Shaping a nanobody against a nuclear transport factor 2 family protein

A proline near the target's C-terminus stood out in this site, with both CDR1 and CDR3 of the starting nanobody gathered around it. The target was a nuclear transport factor 2 family protein from Mumia. All structures and outcomes here were predicted by computation, and none was measured.

Target sequence: MTQSTATSYDTLLSDYLAFWNETDADLRATIAERTFAPGVTYVDPQAEVSGREALSELVGAVHQQLPGARFSPGDLVDGHHDVLRFTWNLGPEGAPDTIVGADVALLTPEGRMSHIVGFIDRAPRA

Starting nanobody: QVQLQESGGGLVQAGGSLRLSCAASGSSISGLDVGWYRQAPGKQREFVAISQPGDTGEAGSVKGRFTISRDNAKNTVYLQMNSLEPEDTAVYYCNVIDGMNFYWGQGTQVTVSA

Backbone model:
Amino acid sequence: MTQSTATSYDTLLSDYLAFWNETDADLRATIAERTFAPGVTYVDPQAEVSGREALSELVGAVHQQLPGARFSPGDLVDGHHDVLRFTWNLGPEGAPDTIVGADVALLTPEGRMSHIVGFIDRAPRA
Amino acid sequence: QVQLQESGGGLVQAGGSLRLSCAASGSSISGLDVGWYRQAPGKQREFVAISQPGDTGEAGSVKGRFTISRDNAKNTVYLQMNSLEPEDTAVYYCNVIDGMNFYWGQGTQVTVSA
Repeated sequence: MTQSTATSYDTLLSDYLAFWNETDADLRATIAERTFAPGVTYVDPQAEVSGREALSELVGAVHQQLPGARFSPGDLVDGHHDVLRFTWNLGPEGAPDTIVGADVALLTPEGRMSHIVGFIDRAPRA
Repeated sequence: QVQLQESGGGLVQAGGSLRLSCAASGSSISGLDVGWYRQAPGKQREFVAISQPGDTGEAGSVKGRFTISRDNAKNTVYLQMNSLEPEDTAVYYCNVIDGMNFYWGQGTQVTVSA
């Protein structure tokens, strides 16, 4: 049924980005409970972490390094079975797509993200 | 790896102008995103302007008054601030983004008197 699957992908992406945009650690933990499996694994070029708390600390570090920057949806959201892939942007008000990435997430039967693998498609380079 | 040093701050009357400079060392800023942020007392650091290769952007509150520029040969970023208002009083920080690495200067104080 397209309602349960398609709506779940859009809602889950929205929750994922809300998690990455939340600077208050307590509120971020609440979002993590509805978004991720307890033992979630997350890997990108800069970090490899396990568990909701470690992932939440990673998010906090990004906001310390680039205050005021926000994550926003990219042009791609695509899913099938228990797999979701999507693109995202990160940047300040005047340049929201300073960094562009793509993630693949594996989902539990309950629709929470259990494994996340990310790539950086575009970033400022020397 | 990139070290940044801001200069050019000071005390200026409302309506006046200042030019801030940010000297980079350790690596070239060519091809990188460079920007300015500011932090007023008791407030969070906020975005002011960014220079990307081939483009620039400014926060709405400073658009038309502040202009970011860069001189890649001098490895330096500038912020030209015109029509200054007391609300522009803050410590101004420059920033460089190189991949997923974020570099910040120590800041320079700008004080705008009524």

Numbering runs sequentially along each chain and follows no antibody scheme. The proline, target P124, touched binder D33 and I97 and shared a backbone hydrogen bond with binder G99. Binder M100 and F102 met a largely nonpolar patch around target I99, while binder F47 and I50 rested on the target's P92–A95 loop. Each mutant was made from, and compared with, the best design so far, called the template.

Mutant 1. Consider I50L/I97S, which greatly lowered predicted affinity relative to the template. Binder I50 in CDR2 had touched target A95, and binder I97 in CDR3 had touched target P124. The mutant could not be placed reliably on the target. Serine offers little nonpolar surface to a proline ring, and leucine branches differently from isoleucine, so either mutation could have been responsible.

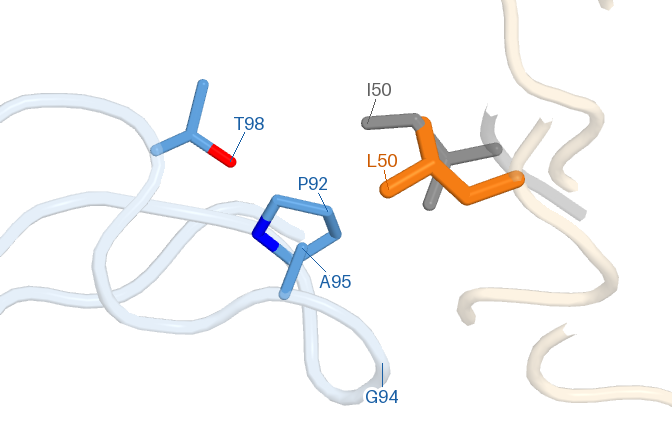
I50L beside target P92, G94, A95 and T98, with the old side chain gray, the new one orange and target residues blue. These views use one predicted model apiece and draw its polar contacts as dashes; some don't hold up in repeat predictions, and the text doesn't count them.

Mutant 2. The affinity of D33S/Q52R was estimated to be higher than the template's. In CDR1, serine kept the aspartate's contact with target P124. In CDR2, Q52 had only grazed target A95 and T98, whereas R52 lay against A95, formed a salt bridge with target D97 and hydrogen-bonded to its backbone. The charge pair plausibly outweighed repulsion from nearby target R122, though D33S may also have helped. This became the template.

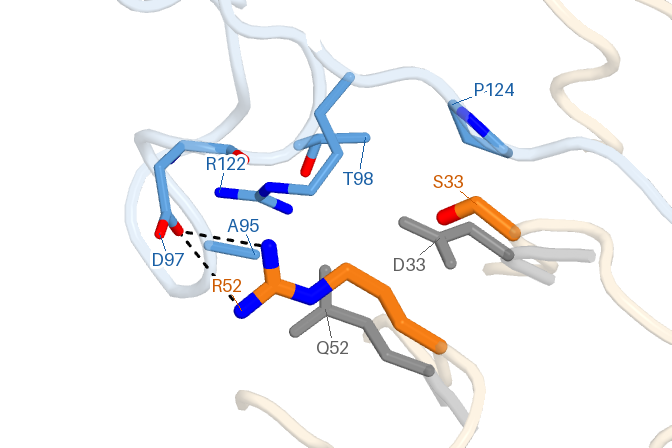
Q52R and D33S with target A95, D97, T98, R122 and P124.

Mutant 3. With G31R/N95S engineered in, the target was predicted to find the nanobody a looser partner. In CDR1, R31 retained the glycine's backbone hydrogen bond to target R125 and added contact with target A126. Binder position 95 lost its faint contact with target L66, and binder R52 lost its hydrogen bond to the target D97 backbone. Those losses, or a positive charge placed near target R125, may explain the decline.

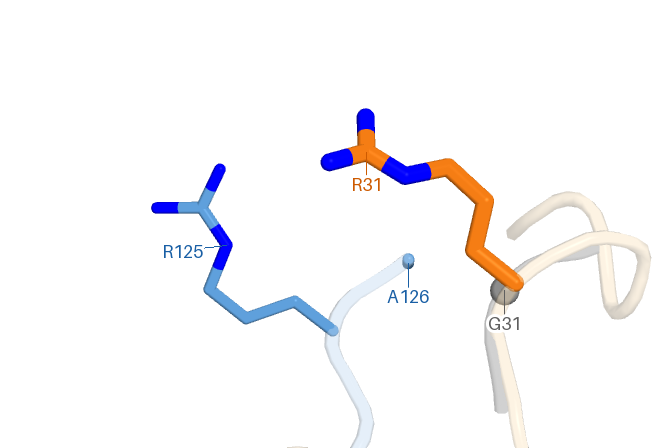
G31R next to target R125 and A126.

Mutant 4. The CDR3 pair G99Y/M100L raised predicted affinity. Binder Y99 preserved the backbone hydrogen bond to target P124 and added side-chain contacts with target I120, A123 and R125. Binder L100 kept the methionine's contacts with target Q46 and I99 and also reached target I120. Both mutations probably buried more nonpolar surface, though their contributions were not separated. Both were carried into the new template.

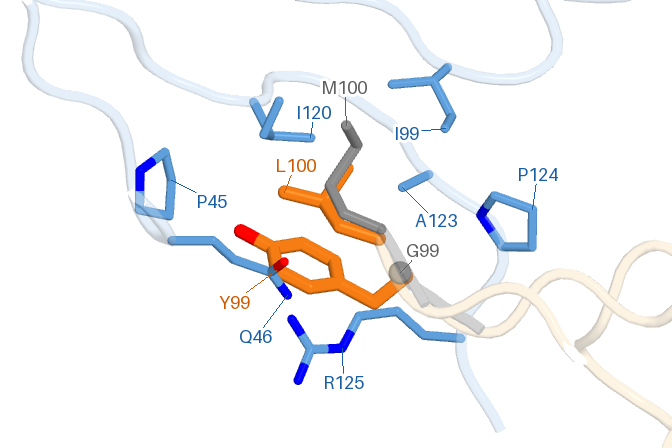
G99Y and M100L among target Q46, I99, I120, A123, P124 and R125.

Mutant 5. Estimated affinity for I50A/F102L fell far below the template's. Binder I50 had covered target P92 and A95, but alanine hardly reached A95. In CDR3, L102 kept target Q65 and L66 but lost the phenylalanine's contact with target I99. Binder R52 also slipped off target A95. The smaller side chains seemed to leave two nonpolar patches underfilled.

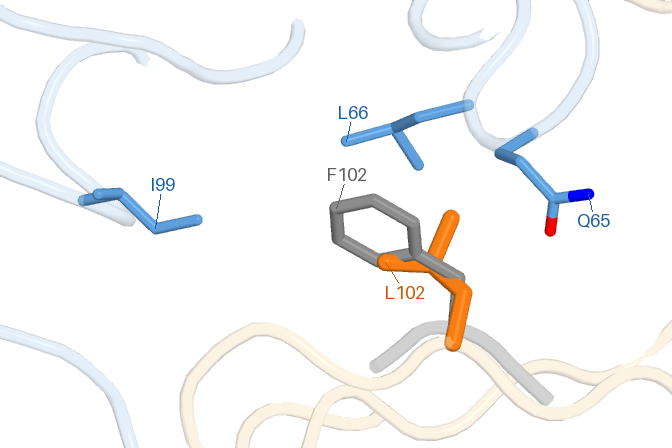
F102L facing target Q65, L66 and I99.

Mutant 6. Introducing I50K/R52K made the nanobody a much looser partner in the prediction. No dependable pose emerged. Lysine at binder position 50 brought charge where isoleucine had met the nonpolar target residues P92 and A95. At position 52 it preserved the charge but lacked arginine's broad hydrogen-bonding group, which may have mattered for engaging target D97.

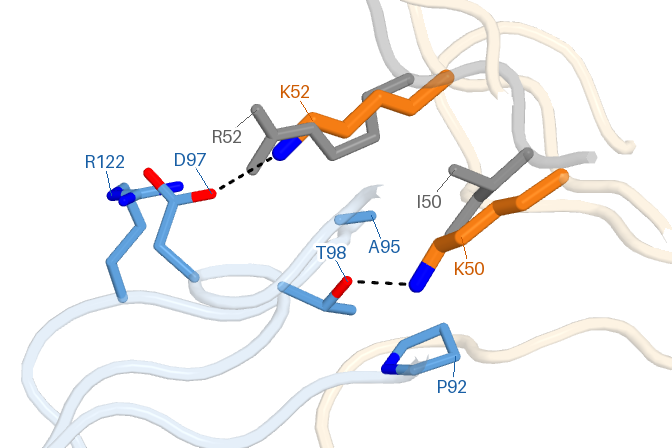
R52K and I50K near target P92, A95, D97, T98 and R122.

Mutant 7. Consider G31Y/F102W, for which computed affinity dropped sharply. Binder Y31 made only the existing backbone hydrogen bond to target R125. Binder W102 retained target L66 but lost target Q65 and I99. Elsewhere, binder R45 left target P67, binder I97 left target L66, and binder G60 lost its backbone hydrogen bond to target E93. Such scattered losses suggested that the added bulk had shifted the nanobody.

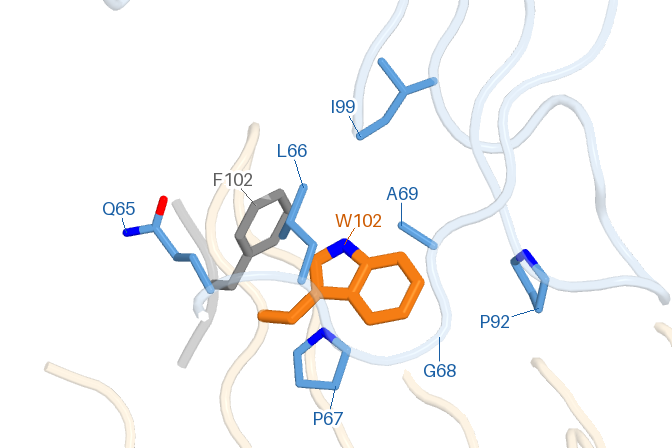
F102W with target Q65, L66, P67 and I99.

Mutant 8. The L32W/L100Q variant was estimated to bind far more weakly than the template. Binder L32 had rested against target R125 and A126, and binder L100 against target Q46, I99 and I120. The new complex was too uncertain to read. Tryptophan may have crowded the target's tail, or glutamine's polar amide may have been ill suited to the two isoleucines.

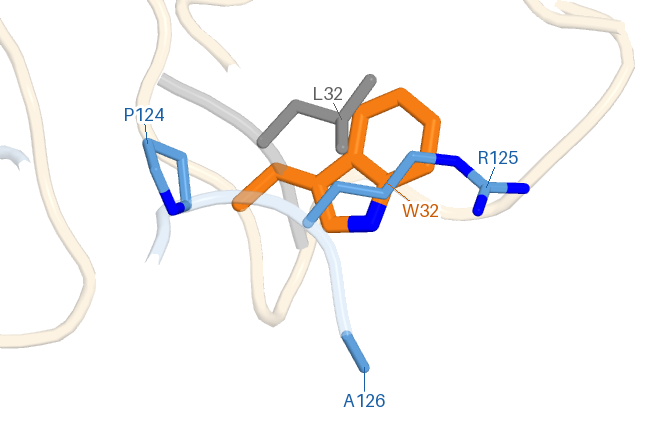
L32W alongside target P124, R125 and A126.

Mutant 9. With I50W/N101L, the target was expected to find the nanobody a far looser partner. Binder W50 touched target G94 and A95 and hydrogen-bonded to the G94 backbone, but gave up target P92. Neighboring binder R52 lost both target A95 and its hydrogen bond to the target D97 backbone. In CDR3, L101 lost the asparagine's slight contact with target Q46. The new hydrogen bond apparently could not offset the disruption.

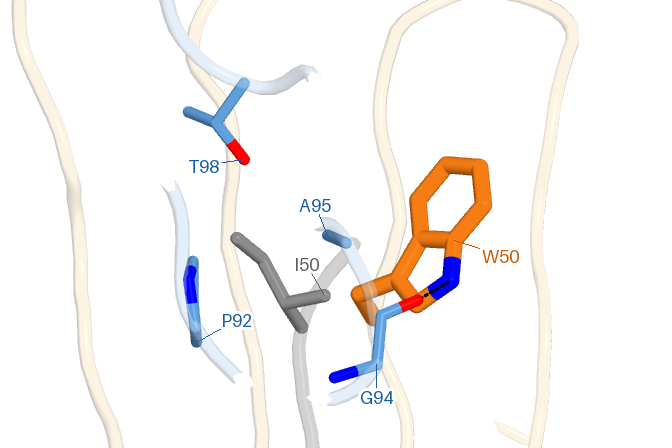
I50W at target P92, G94, A95 and T98.

Mutant 10. R52S/Y99L lowered predicted affinity steeply. Binder S52 merely brushed target A95 and T98, and the salt bridge to target D97 was gone. Binder L99 kept the backbone hydrogen bond to target P124 and contact with target R125, but lost target I120 and A123. Both positions had given up interactions acquired in earlier improvements, a likely reason for the drop.

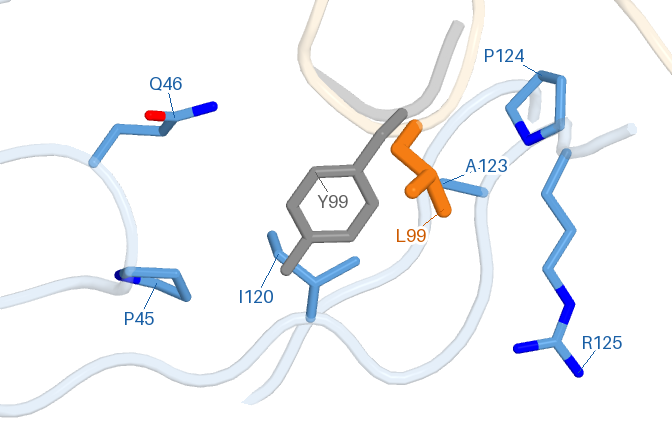
Y99L with target I120, A123, P124 and R125.

Mutant 11. The affinity of A59H/I97F was estimated to be much lower than the template's. Binder A59 in CDR2 had just reached target E93, while binder I97 had spanned target L66 and P124. No trustworthy binding arrangement was found. The space at position 97 may have been too narrow for a ring, but histidine could also have been responsible.

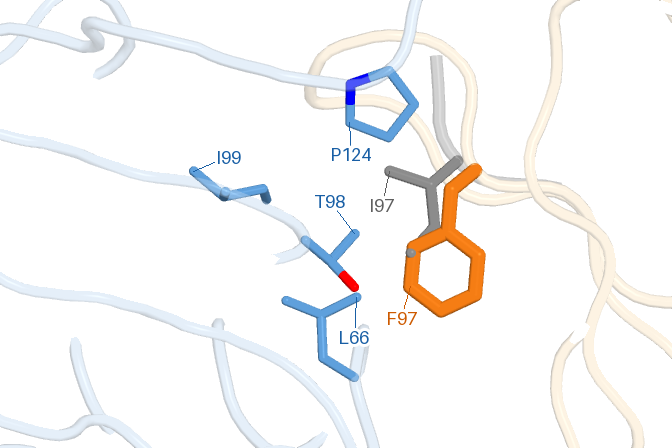
I97F near target L66, T98, I99 and P124.

Mutant 12. Engineering G54E/E58Y into CDR2 gave the target a tighter partner, according to the prediction. Position 54 made no lasting target contact before or after. Binder E58 had skimmed target G94, and Y58 skimmed both that residue and target E93. Binder R52 lost its hydrogen bond to the target D97 backbone but kept the salt bridge. These contacts did not explain the gain, although removing a negative charge near target E93 may have helped. This became the template.

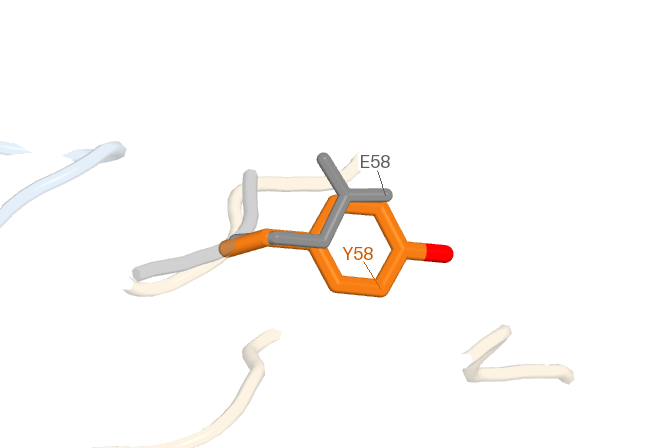
E58Y, with no target residue close enough to be drawn.

Mutant 13. Consider A59Y/L100T, which greatly reduced modelled affinity. Binder T100 gained a hydrogen bond to target Q46 and still touched target I120, but lost target I99. Binder Y59 made no stable contact, and target E93 lost both its contact with binder F47 and its hydrogen bond with binder G60. Thinner nonpolar coverage and a loosened hold on the loop could each have contributed.

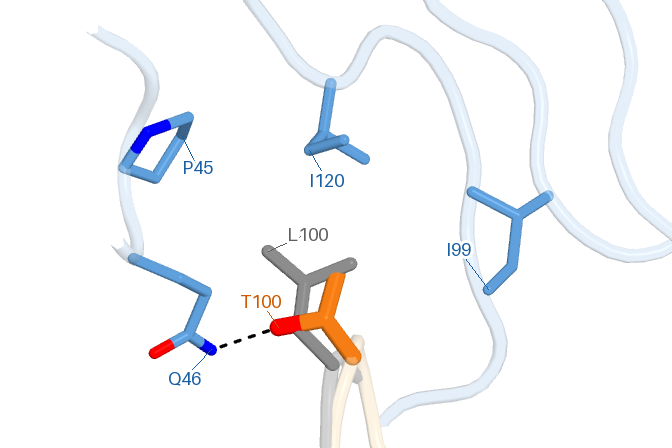
L100T among target P45, Q46, I99 and I120.

Mutant 14. The Y58F/L100Q variant's estimated affinity was far below the template's, and its position on the target was unresolved. Y58F removed only a hydroxyl from a peripheral residue, whereas L100Q again set an amide where leucine had met target I99 and I120. The parallel with mutant 8 pointed toward glutamine, though it was never tested alone.

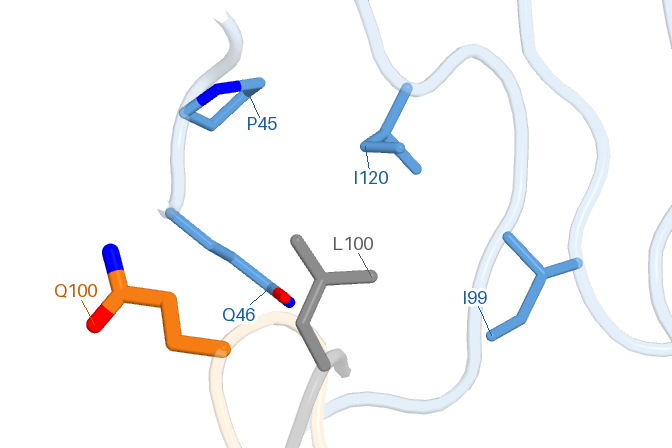
L100Q beside target P45, Q46, I99 and I120.

Mutant 15. With Y99I/L100F installed, the nanobody was predicted to be a much looser partner. It adopted no convincing pose. Isoleucine probably could not span target I120, A123 and R125 as tyrosine had, and phenylalanine may have overfilled the leucine's place by target Q46, I99 and I120. Nonpolar character alone seemed insufficient for this pair.

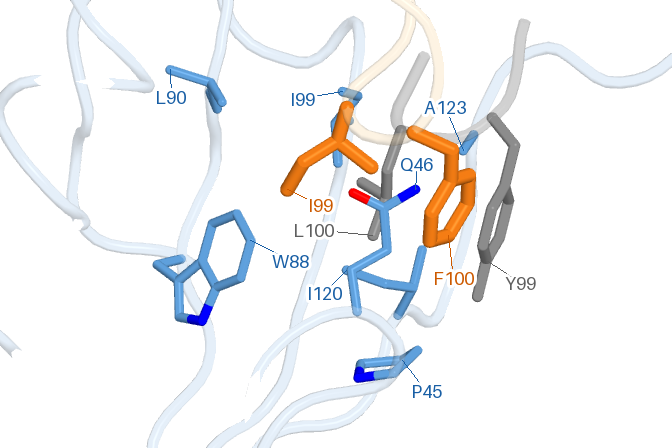
Y99I and L100F, laid onto the earlier design's pose, with target Q46, W88, L90, I99, I120 and A123.

Mutant 16. L32Y/D98F caused a large fall in predicted affinity. Binder Y32 kept the leucine's contacts with target R125 and A126. In CDR3, D98 had lightly touched target P124, R125 and A126, but F98 grazed only P124. Farther away, binder I50, I97 and F102 lost target A95, L66 and I99, respectively. The two rings may have displaced the nanobody, and losing a negative charge near target R125 may have added to the cost.

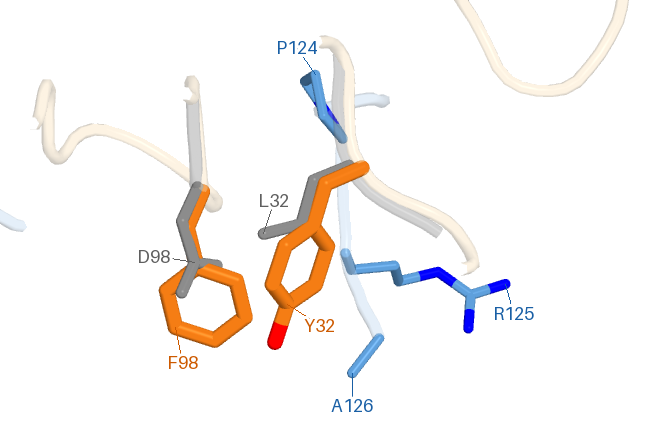
L32Y and D98F by target P124, R125 and A126.

The best design was mutant 12, carrying D33S/Q52R/G54E/E58Y/G99Y/M100L. Its interface was modelled with confidence, and it was predicted to bind far better than the starting nanobody.

Final nanobody: QVQLQESGGGLVQAGGSLRLSCAASGSSISGLSVGWYRQAPGKQREFVAISRPEDTGYAGSVKGRFTISRDNAKNTVYLQMNSLEPEDTAVYYCNVIDYLNFYWGQGTQVTVSA

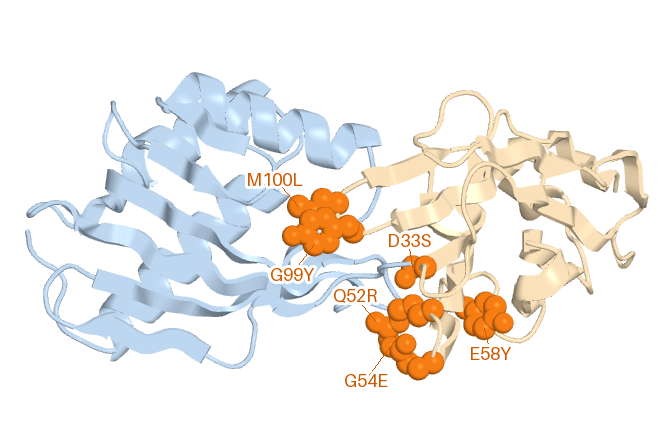
The whole final complex, with the target pale blue, the binder pale orange and side chains that differ from the start as orange spheres.

Because mutations came in pairs, the preferences at single positions remained inferences. The predictions favored a nonpolar CDR3 of particular shape: I97 against target L66 and P124, Y99 across target I120, A123 and R125, L100 against target Q46, I99 and I120, and F102 against target Q65, L66 and I99. In CDR2 they favored isoleucine at position 50 for the target's P92–A95 loop and arginine at 52 for target D97. The best design also retained backbone hydrogen bonds from binder G31, G60 and Y99 to target R125, E93 and P124, respectively, and a hydrogen bond from binder W104 to the target Q65 backbone.

The predictions disfavored mutants with polar side chains at binder positions 97 or 100, bulky residues at 31, 32 or 59, or any tested replacement of I50 or F102. A new hydrogen bond was not enough when established nonpolar contacts were lost along the way.